# Nanobody variants against bacterial thioredoxin

The target was bacterial thioredoxin: MPVLVDAWAAWCGPCKMIAPVIDELAAEMAGRVRVAKLNVDENPMTASRYNLRSIPTLLLFKGGREADRIVGVHPKSEISRRLEQLIA

The starting nanobody, numbered sequentially along its chain, was: QVQLQESGGGLVQAGGSLRLSCAASGTSFRIYLSGWYRQAPGKERELVASITSDGSTKYADSVKGRFTISRDNAKNTVYLQMNSLKPEDTAVYYCAVAALLRSRGLRPASYWGQGTQVTVSS

The predicted pose of the binder on its target:
């Protein structure tokens, strides 16, 4: 099952713009995509491991490997399209 | 595609001054908000000061009158002048920017630096 990781921080204005979209996608794609959130302030070593330099960043995993990443705020339809491509 | 390089931190006695610098580099971006944040051990990261591309500023109440944020557009650099420093100002200071990335349109994102330690001894 593909995994979407939403990397964020409390101080990040653009992260607040995308958060409701990610919550909607998690509900709509339940059973097809697993959605998780990564607070980069609380998880600095994990953020470093994935070379996170910007937020929001959506990390897309398939088969345990990073297959794609989406940097910055994007429309729901664009994020959904990329997730559907990953599932296929 | 934005890289931030912070400098100017260090050890200083109470009442002293430091000037932090943050240089932004990279391609295909436009910064619309720059800011300095700080995080003391065991505390959440907090806004210290911010400046918009049109020059509007904000300050945390705890630093108002002591700290000044400014920009040098020619050097693509933002500064934090810190005067009358107190031990409670001790923290890691992070530069952060909000920018529009040119990637199939303009996309808002925030970037942060690695942080610079400021230690104020009494």
């Amino acid at each position: 099952m593909p995994v979407l990781v939403d990397a964020w921080a409390a101080w990040c204005g653009p992260c607040k713009m995308i958060a409701p979209v990610i919550d909607e996608l998690a509900a709509e794609m339940a059973g097809r995509v697993r959605v998780a959130k990564l607070n980069v302030d609380e998880n600095p070593m994990t953020a470093s491991r994935y070379n996170l330099r910007s937020i929001p960043t959506l990390l897309l995993f398939k088969g345990g490997r990073e297959a794609d990443r989406i940097v910055g705020v994007h429309p729901k339809s664009e994020i959904s399209r990329r997730l559907e491509q990953l599932i296929a | 595609q934005v890289q931030l390089q912070e400098s100017g931190g260090g050890l200083v006695q109470a009442g002293g001054s430091l000037r932090l610098s943050c240089a932004a580099s990279g391609t295909s971006f436009r910064i619309y908000l720059s800011g300095w944040y700080r995080q003391a051990p065991g505390k959440e990261r907090e806004l210290v000061a911010s400046i918009t591309s049109d020059g509007s500023t904000k300050y945390a109440d705890s630093v108002k009158g002591r700290f000044t944020i400014s920009r040098d557009n020619a050097k693509n650099t933002v500064y934090l002048q810190m005067n009358s420093l107190k031990p409670e100002d001790t923290a890691v200071y992070y530069c952060a920017v909000a920018a529009l990335l040119r990637s199939r349109g303009l996309r808002p994102a925030s970037y942060w630096g690695q942080g610079t330690q400021v230690t104020v001894s009494s």

All structures and binding outcomes described here came from computational prediction, and none was measured.

## P108D

Mutating the binder's CDR3 residue P108 to aspartate decreased predicted affinity relative to the starting design, which served as the template. The proline had packed against target P14 and V73 and made a backbone hydrogen bond with V73. The variant could not be placed reliably on the target. A charge probably suited this nonpolar patch poorly, and the loop may also have missed proline's rigidity.

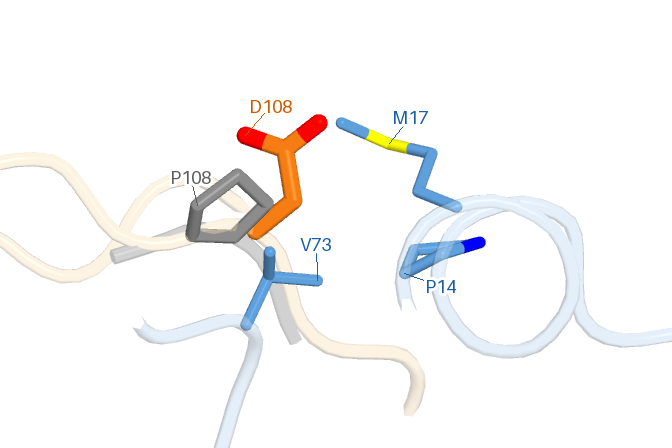
P108D beside target P14, M17 and V73, with the old side chain in gray, the new one in orange and target residues in blue. Here and below, any dashes link polar atoms that lie close in one sampled model; some don't hold up in repeat predictions, and the text doesn't count them.

## A98D

A98D, also in CDR3, was a predicted loss. The alanine had no consistent contact with the target, and the aspartate variant had no dependable binding pose, so contacts did not explain the result. An effect on the loop's conformation was one possibility.

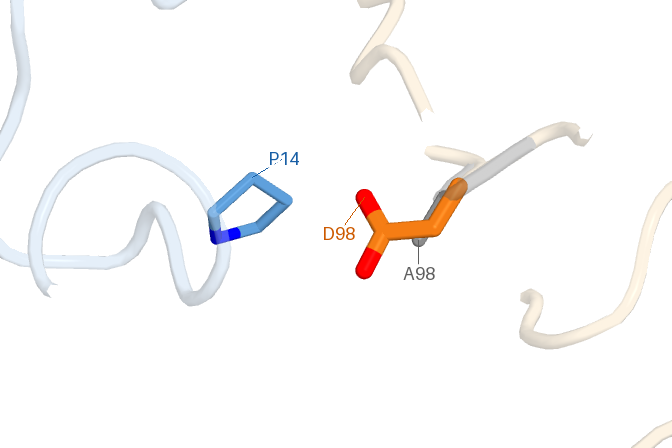
A98D overlaid on the template's pose, near target P14.

## P108V

The P108V variant was a poorer predicted binder. Valine kept the position nonpolar, yet the model gave no trustworthy arrangement to replace the proline's contacts with target P14 and V73. Hydrophobicity alone therefore seemed insufficient. Proline's ring restricts the backbone, which may have held its carbonyl ready for the hydrogen bond with V73.

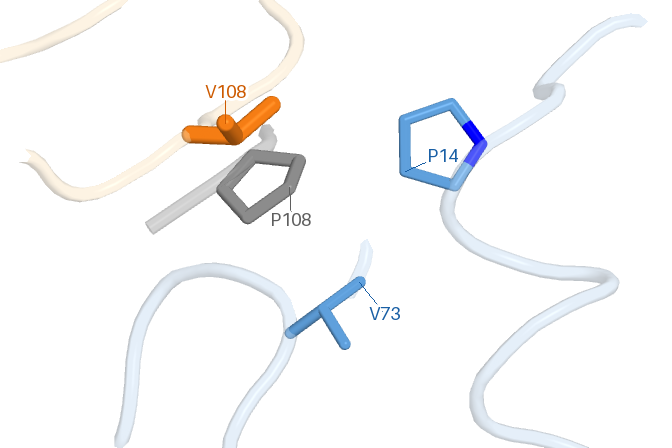
P108V superimposed on the template's pose, with target P14 and V73.

## R107E

Reversing a CDR3 charge with R107E was expected to reduce affinity. The arginine had lain against target H74 and formed a salt bridge with target E78. With glutamate, the binding mode became uncertain. An acid here could not make that bridge and might have been repelled by E78.

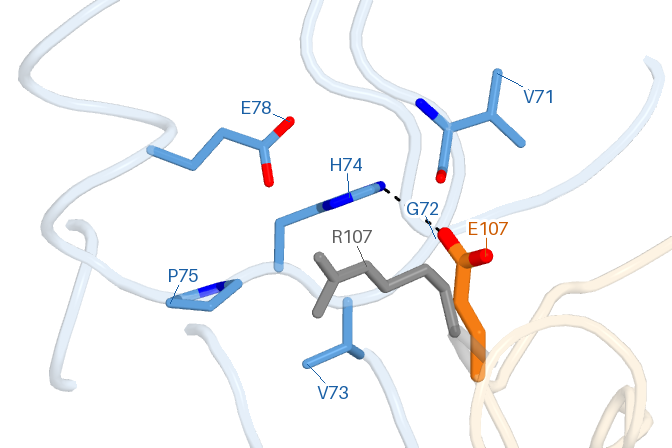
R107E alongside target V71, G72, V73, H74, P75 and E78.

## A109V

Predicted affinity increased greatly with A109V. The CDR3 alanine had only grazed target P14, I55 and G72, whereas valine packed against G72. Because glycine has no side chain, its backbone is open to close approach, and a small branched group plausibly filled space that alanine had left. Valine's preference for an extended backbone may have helped too. This variant became the template.

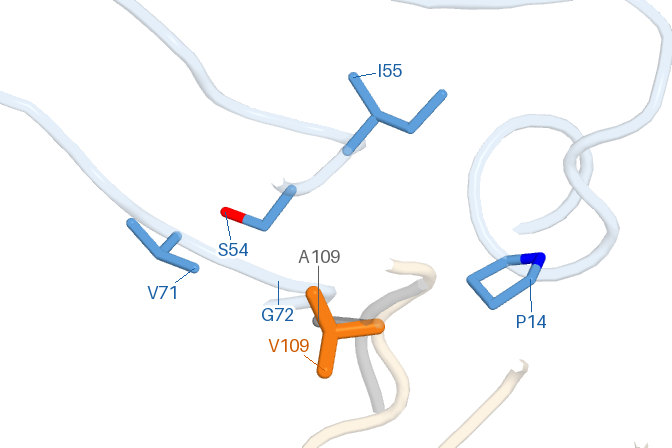
A109V among target P14, S54, I55, V71 and G72.

## A98D with V109 present

On the new template, A98D produced a large predicted loss. As before, the binder's A98 had no persistent target contact, and the aspartate left the complex poorly defined. Seeing this in both backgrounds suggested an indirect role for the position, perhaps in supporting CDR3 where a charge was hard to accommodate.

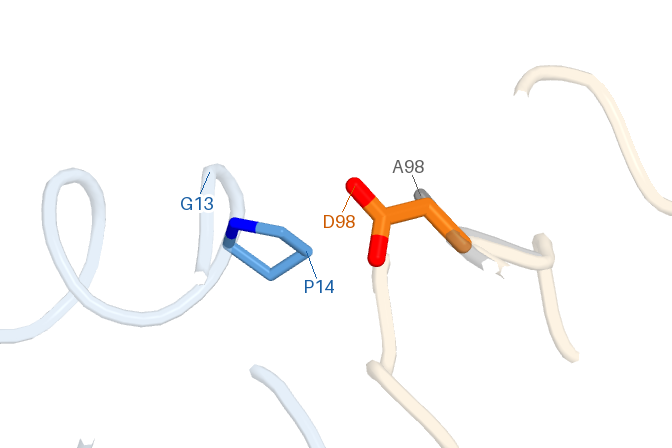
A98D overlaid on the template's pose, near target G13 and P14.

## R107H

R107H was expected to enhance affinity. In this template the arginine packed on target H74 but no longer showed its salt bridge to E78. Histidine retained the H74 contact, added packing on target G72 and hydrogen-bonded to the backbone of target V73. Its compact, polar ring apparently fitted this stretch better than the long, flexible arginine. The mutation was carried forward with A109V as the new template.

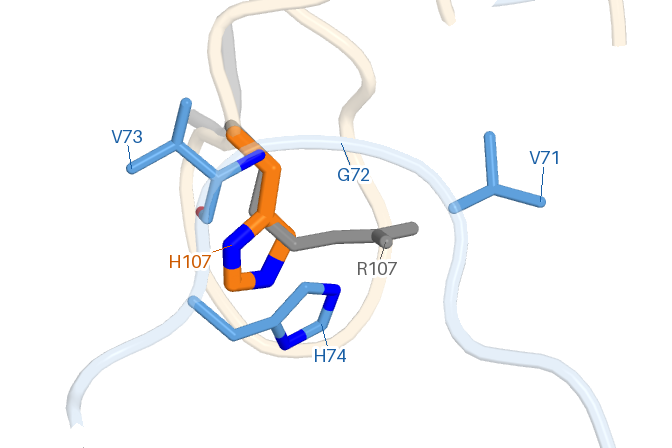
R107H against target V71, G72, V73 and H74.

## P108A

Trimming the binder's P108 to alanine sharply decreased predicted affinity. By this stage the proline touched target M17 as well as P14 and V73, and it still made the backbone hydrogen bond with V73. No reliable pose emerged with alanine. A methyl group was unlikely to clash, so the loss more probably reflected reduced packing surface and a looser backbone.

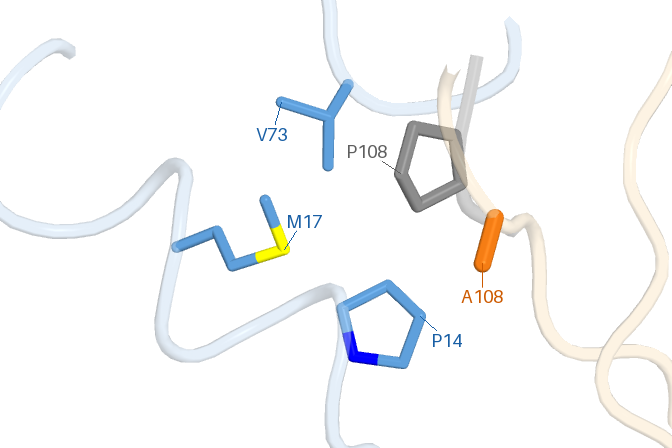
P108A superimposed on the template's pose, with target P14, M17 and V73.

## V109Y

V109Y made a much poorer predicted binder. Valine had sat against target G72, and the tyrosine variant found no convincing position on the target. Taken with the gain from alanine to valine, this suggested a space of limited size, which valine filled and an aromatic ring overfilled.

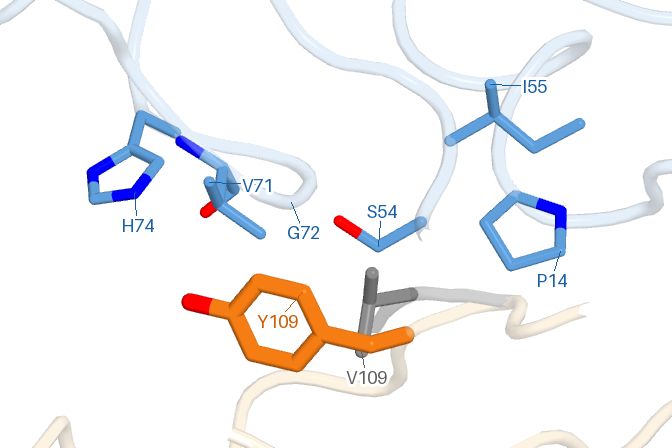
V109Y overlaid on the template's pose, amid target P14, S54, I55, V71, G72 and H74.

## Y111W

Enlarging the CDR3 aromatic with Y111W gave a predicted loss. Tyrosine had packed on target S54, and tryptophan reached both S54 and R53. However, the neighboring binder framework residue W112 lost its backbone hydrogen bond with target R53. The larger ring may have shifted the main chain enough to cost more than the added contact was worth.

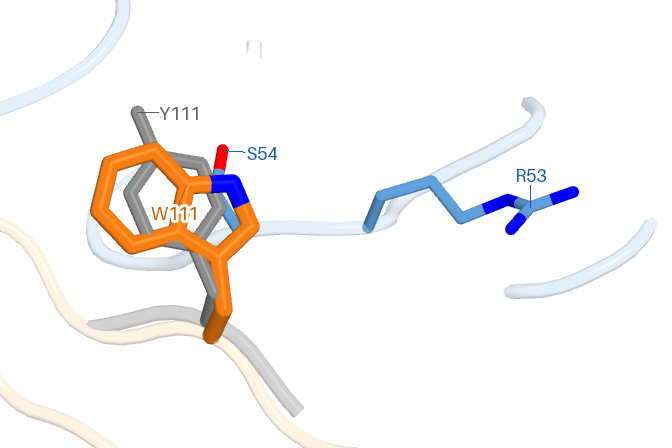
Y111W next to target R53 and S54.

## P108M

P108M was expected to reduce affinity substantially. The proline's contacts with target P14, M17 and V73 gave way to an uncertain pose. Methionine offered ample nonpolar surface and could adapt its shape, but it could not constrain the backbone, which again pointed to the ring as the likely requirement.

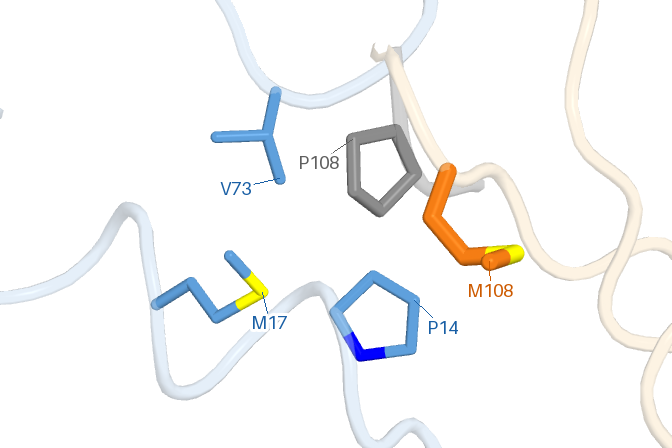
P108M superimposed on the template's pose, with target P14, M17 and V73.

## P108I

Isoleucine at the same position, P108I, also brought a large predicted loss. The model could not settle on a complex, so nothing dependable replaced the proline's packing or its hydrogen bond with target V73. Like valine, isoleucine is branched and fairly restrictive, but that was apparently no substitute for proline's geometry.

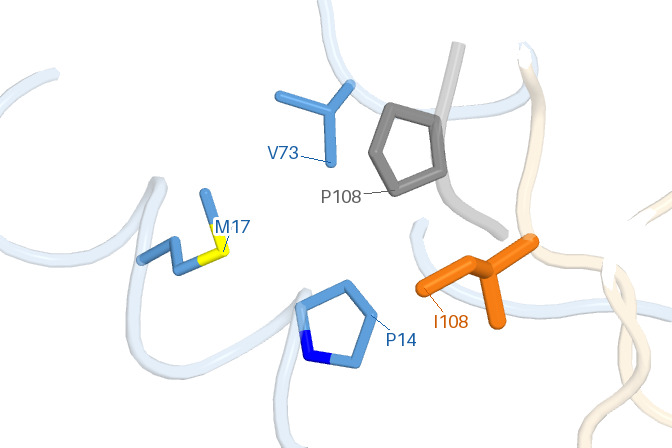
P108I beside target P14, M17 and V73.

## S110M

Predicted affinity fell steeply with S110M. This CDR3 serine had packed against target W11 and formed a backbone hydrogen bond with target I55. The methionine variant lacked a well-defined pose. Such a bond draws the two main chains close together, probably leaving little room for a long side chain.

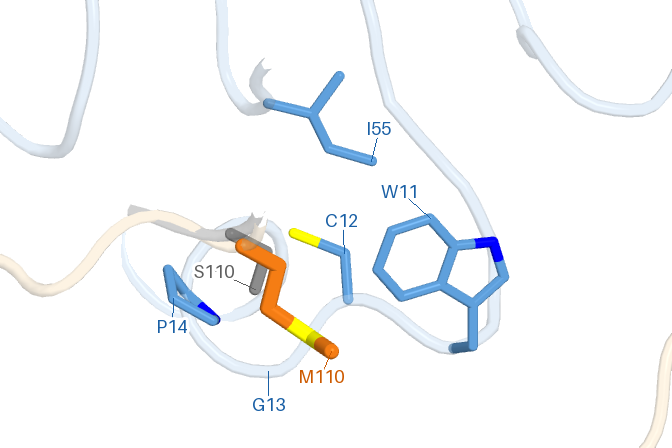
S110M overlaid on the template's pose, among target W11, C12, G13, P14 and I55.

## S110W

The S110W variant was a far poorer predicted binder. Although an indole could in principle stack on target W11, which the serine had touched, no credible binding mode resulted. As with methionine, the likeliest reading was that bulk prevented the close backbone approach to target I55.

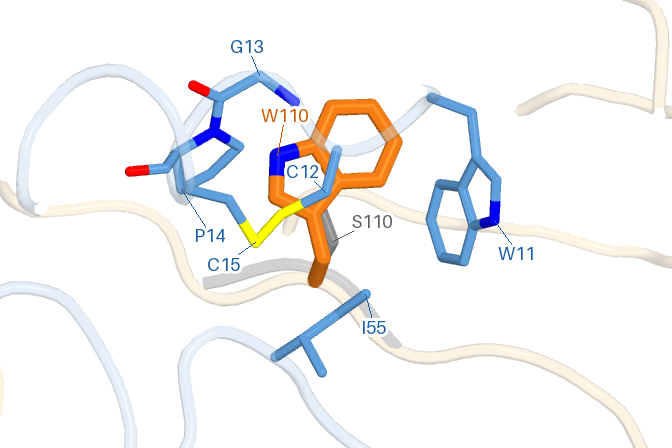
S110W superimposed on the template's pose, among target W11, C12, G13, P14, C15 and I55.

## Y111L

With Y111L, predicted affinity decreased. Leucine packed on target S54 just as tyrosine had, so the contacts offered no clear explanation. Since tryptophan had also fared worse, tyrosine's flat, intermediate-sized ring or its hydroxyl may have suited this position particularly well.

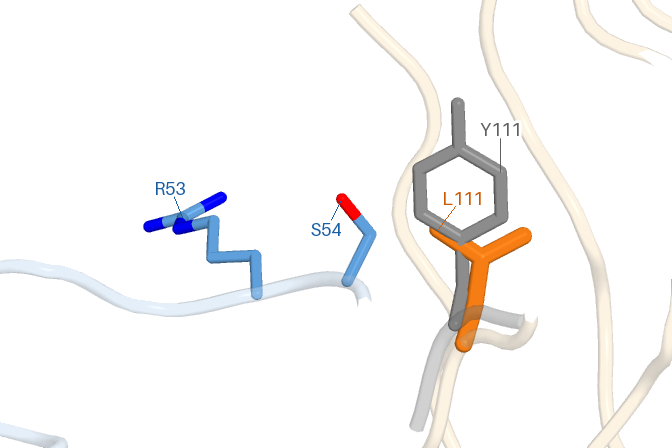
Y111L next to target R53 and S54.

## H107N

H107N resulted in a large predicted loss. Histidine had packed on target G72 and H74 and hydrogen-bonded to the V73 backbone, while asparagine only brushed V73 and H74. An amide can mimic some of histidine's hydrogen bonding, but here it did not preserve the bond. The ring seemed to provide both the packing surface and the placement of the polar group.

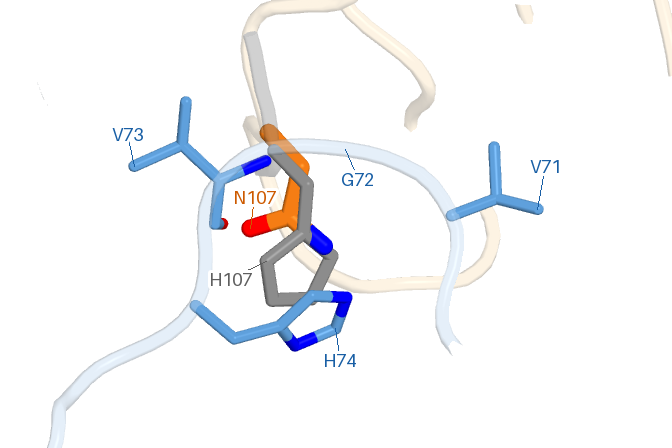
H107N alongside target V71, G72, V73 and H74.

## The resulting design and what thioredoxin favored

The best design carried A109V and R107H. It had a confidently modelled interface and was a much better predicted binder than the starting nanobody.

Its sequence was: QVQLQESGGGLVQAGGSLRLSCAASGTSFRIYLSGWYRQAPGKERELVASITSDGSTKYADSVKGRFTISRDNAKNTVYLQMNSLKPEDTAVYYCAVAALLRSRGLHPVSYWGQGTQVTVSS

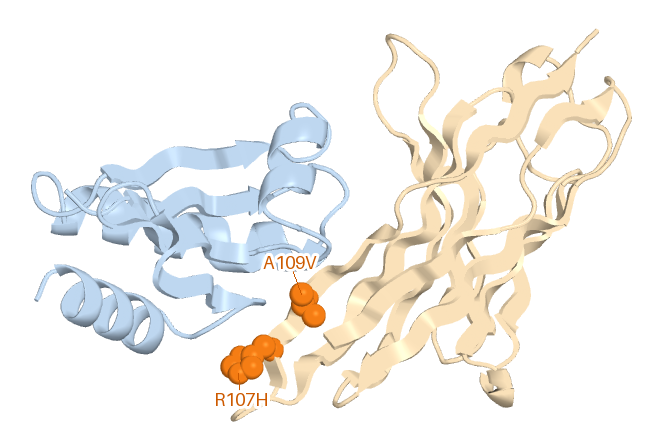
The whole final complex, with the target in pale blue, the binder in pale orange and the side chains that differ from the start as orange spheres.

The predictions favored a binder that ran closely along the target's exposed backbone, with main-chain hydrogen bonds from binder P108 to target V73, S110 to I55, and W112 to R53. The framework supplied much of the remaining interface. Binder W112 packed on target W11, V40 and the stretch from L52 to I55, and binder Y37 and CDR3 residue A96 also met W11. Binder R45 formed a salt bridge with target D41, while binder L101 and Q114 touched target V71 and R53, respectively. Of these residues, only P108 and S110 were mutated, so the importance of the others was inferred from the model alone.

Within CDR3, the predictions favored histidine at 107, to pack on target G72 and H74 and bond to the V73 backbone, and proline at 108, against target P14, M17 and V73. Position 109 did best with a small branched hydrophobe, valine, over target G72. Serine was preferred at 110 beside target W11, and tyrosine at 111 against target S54.

The predictions argued against every tested replacement of P108, bulky side chains at 109 or 110, glutamate or asparagine at 107, tryptophan or leucine at 111, and aspartate at 98, even though A98 made no lasting target contact. Overall, they favored modest side chains that fitted closely while leaving the backbone hydrogen bonds intact.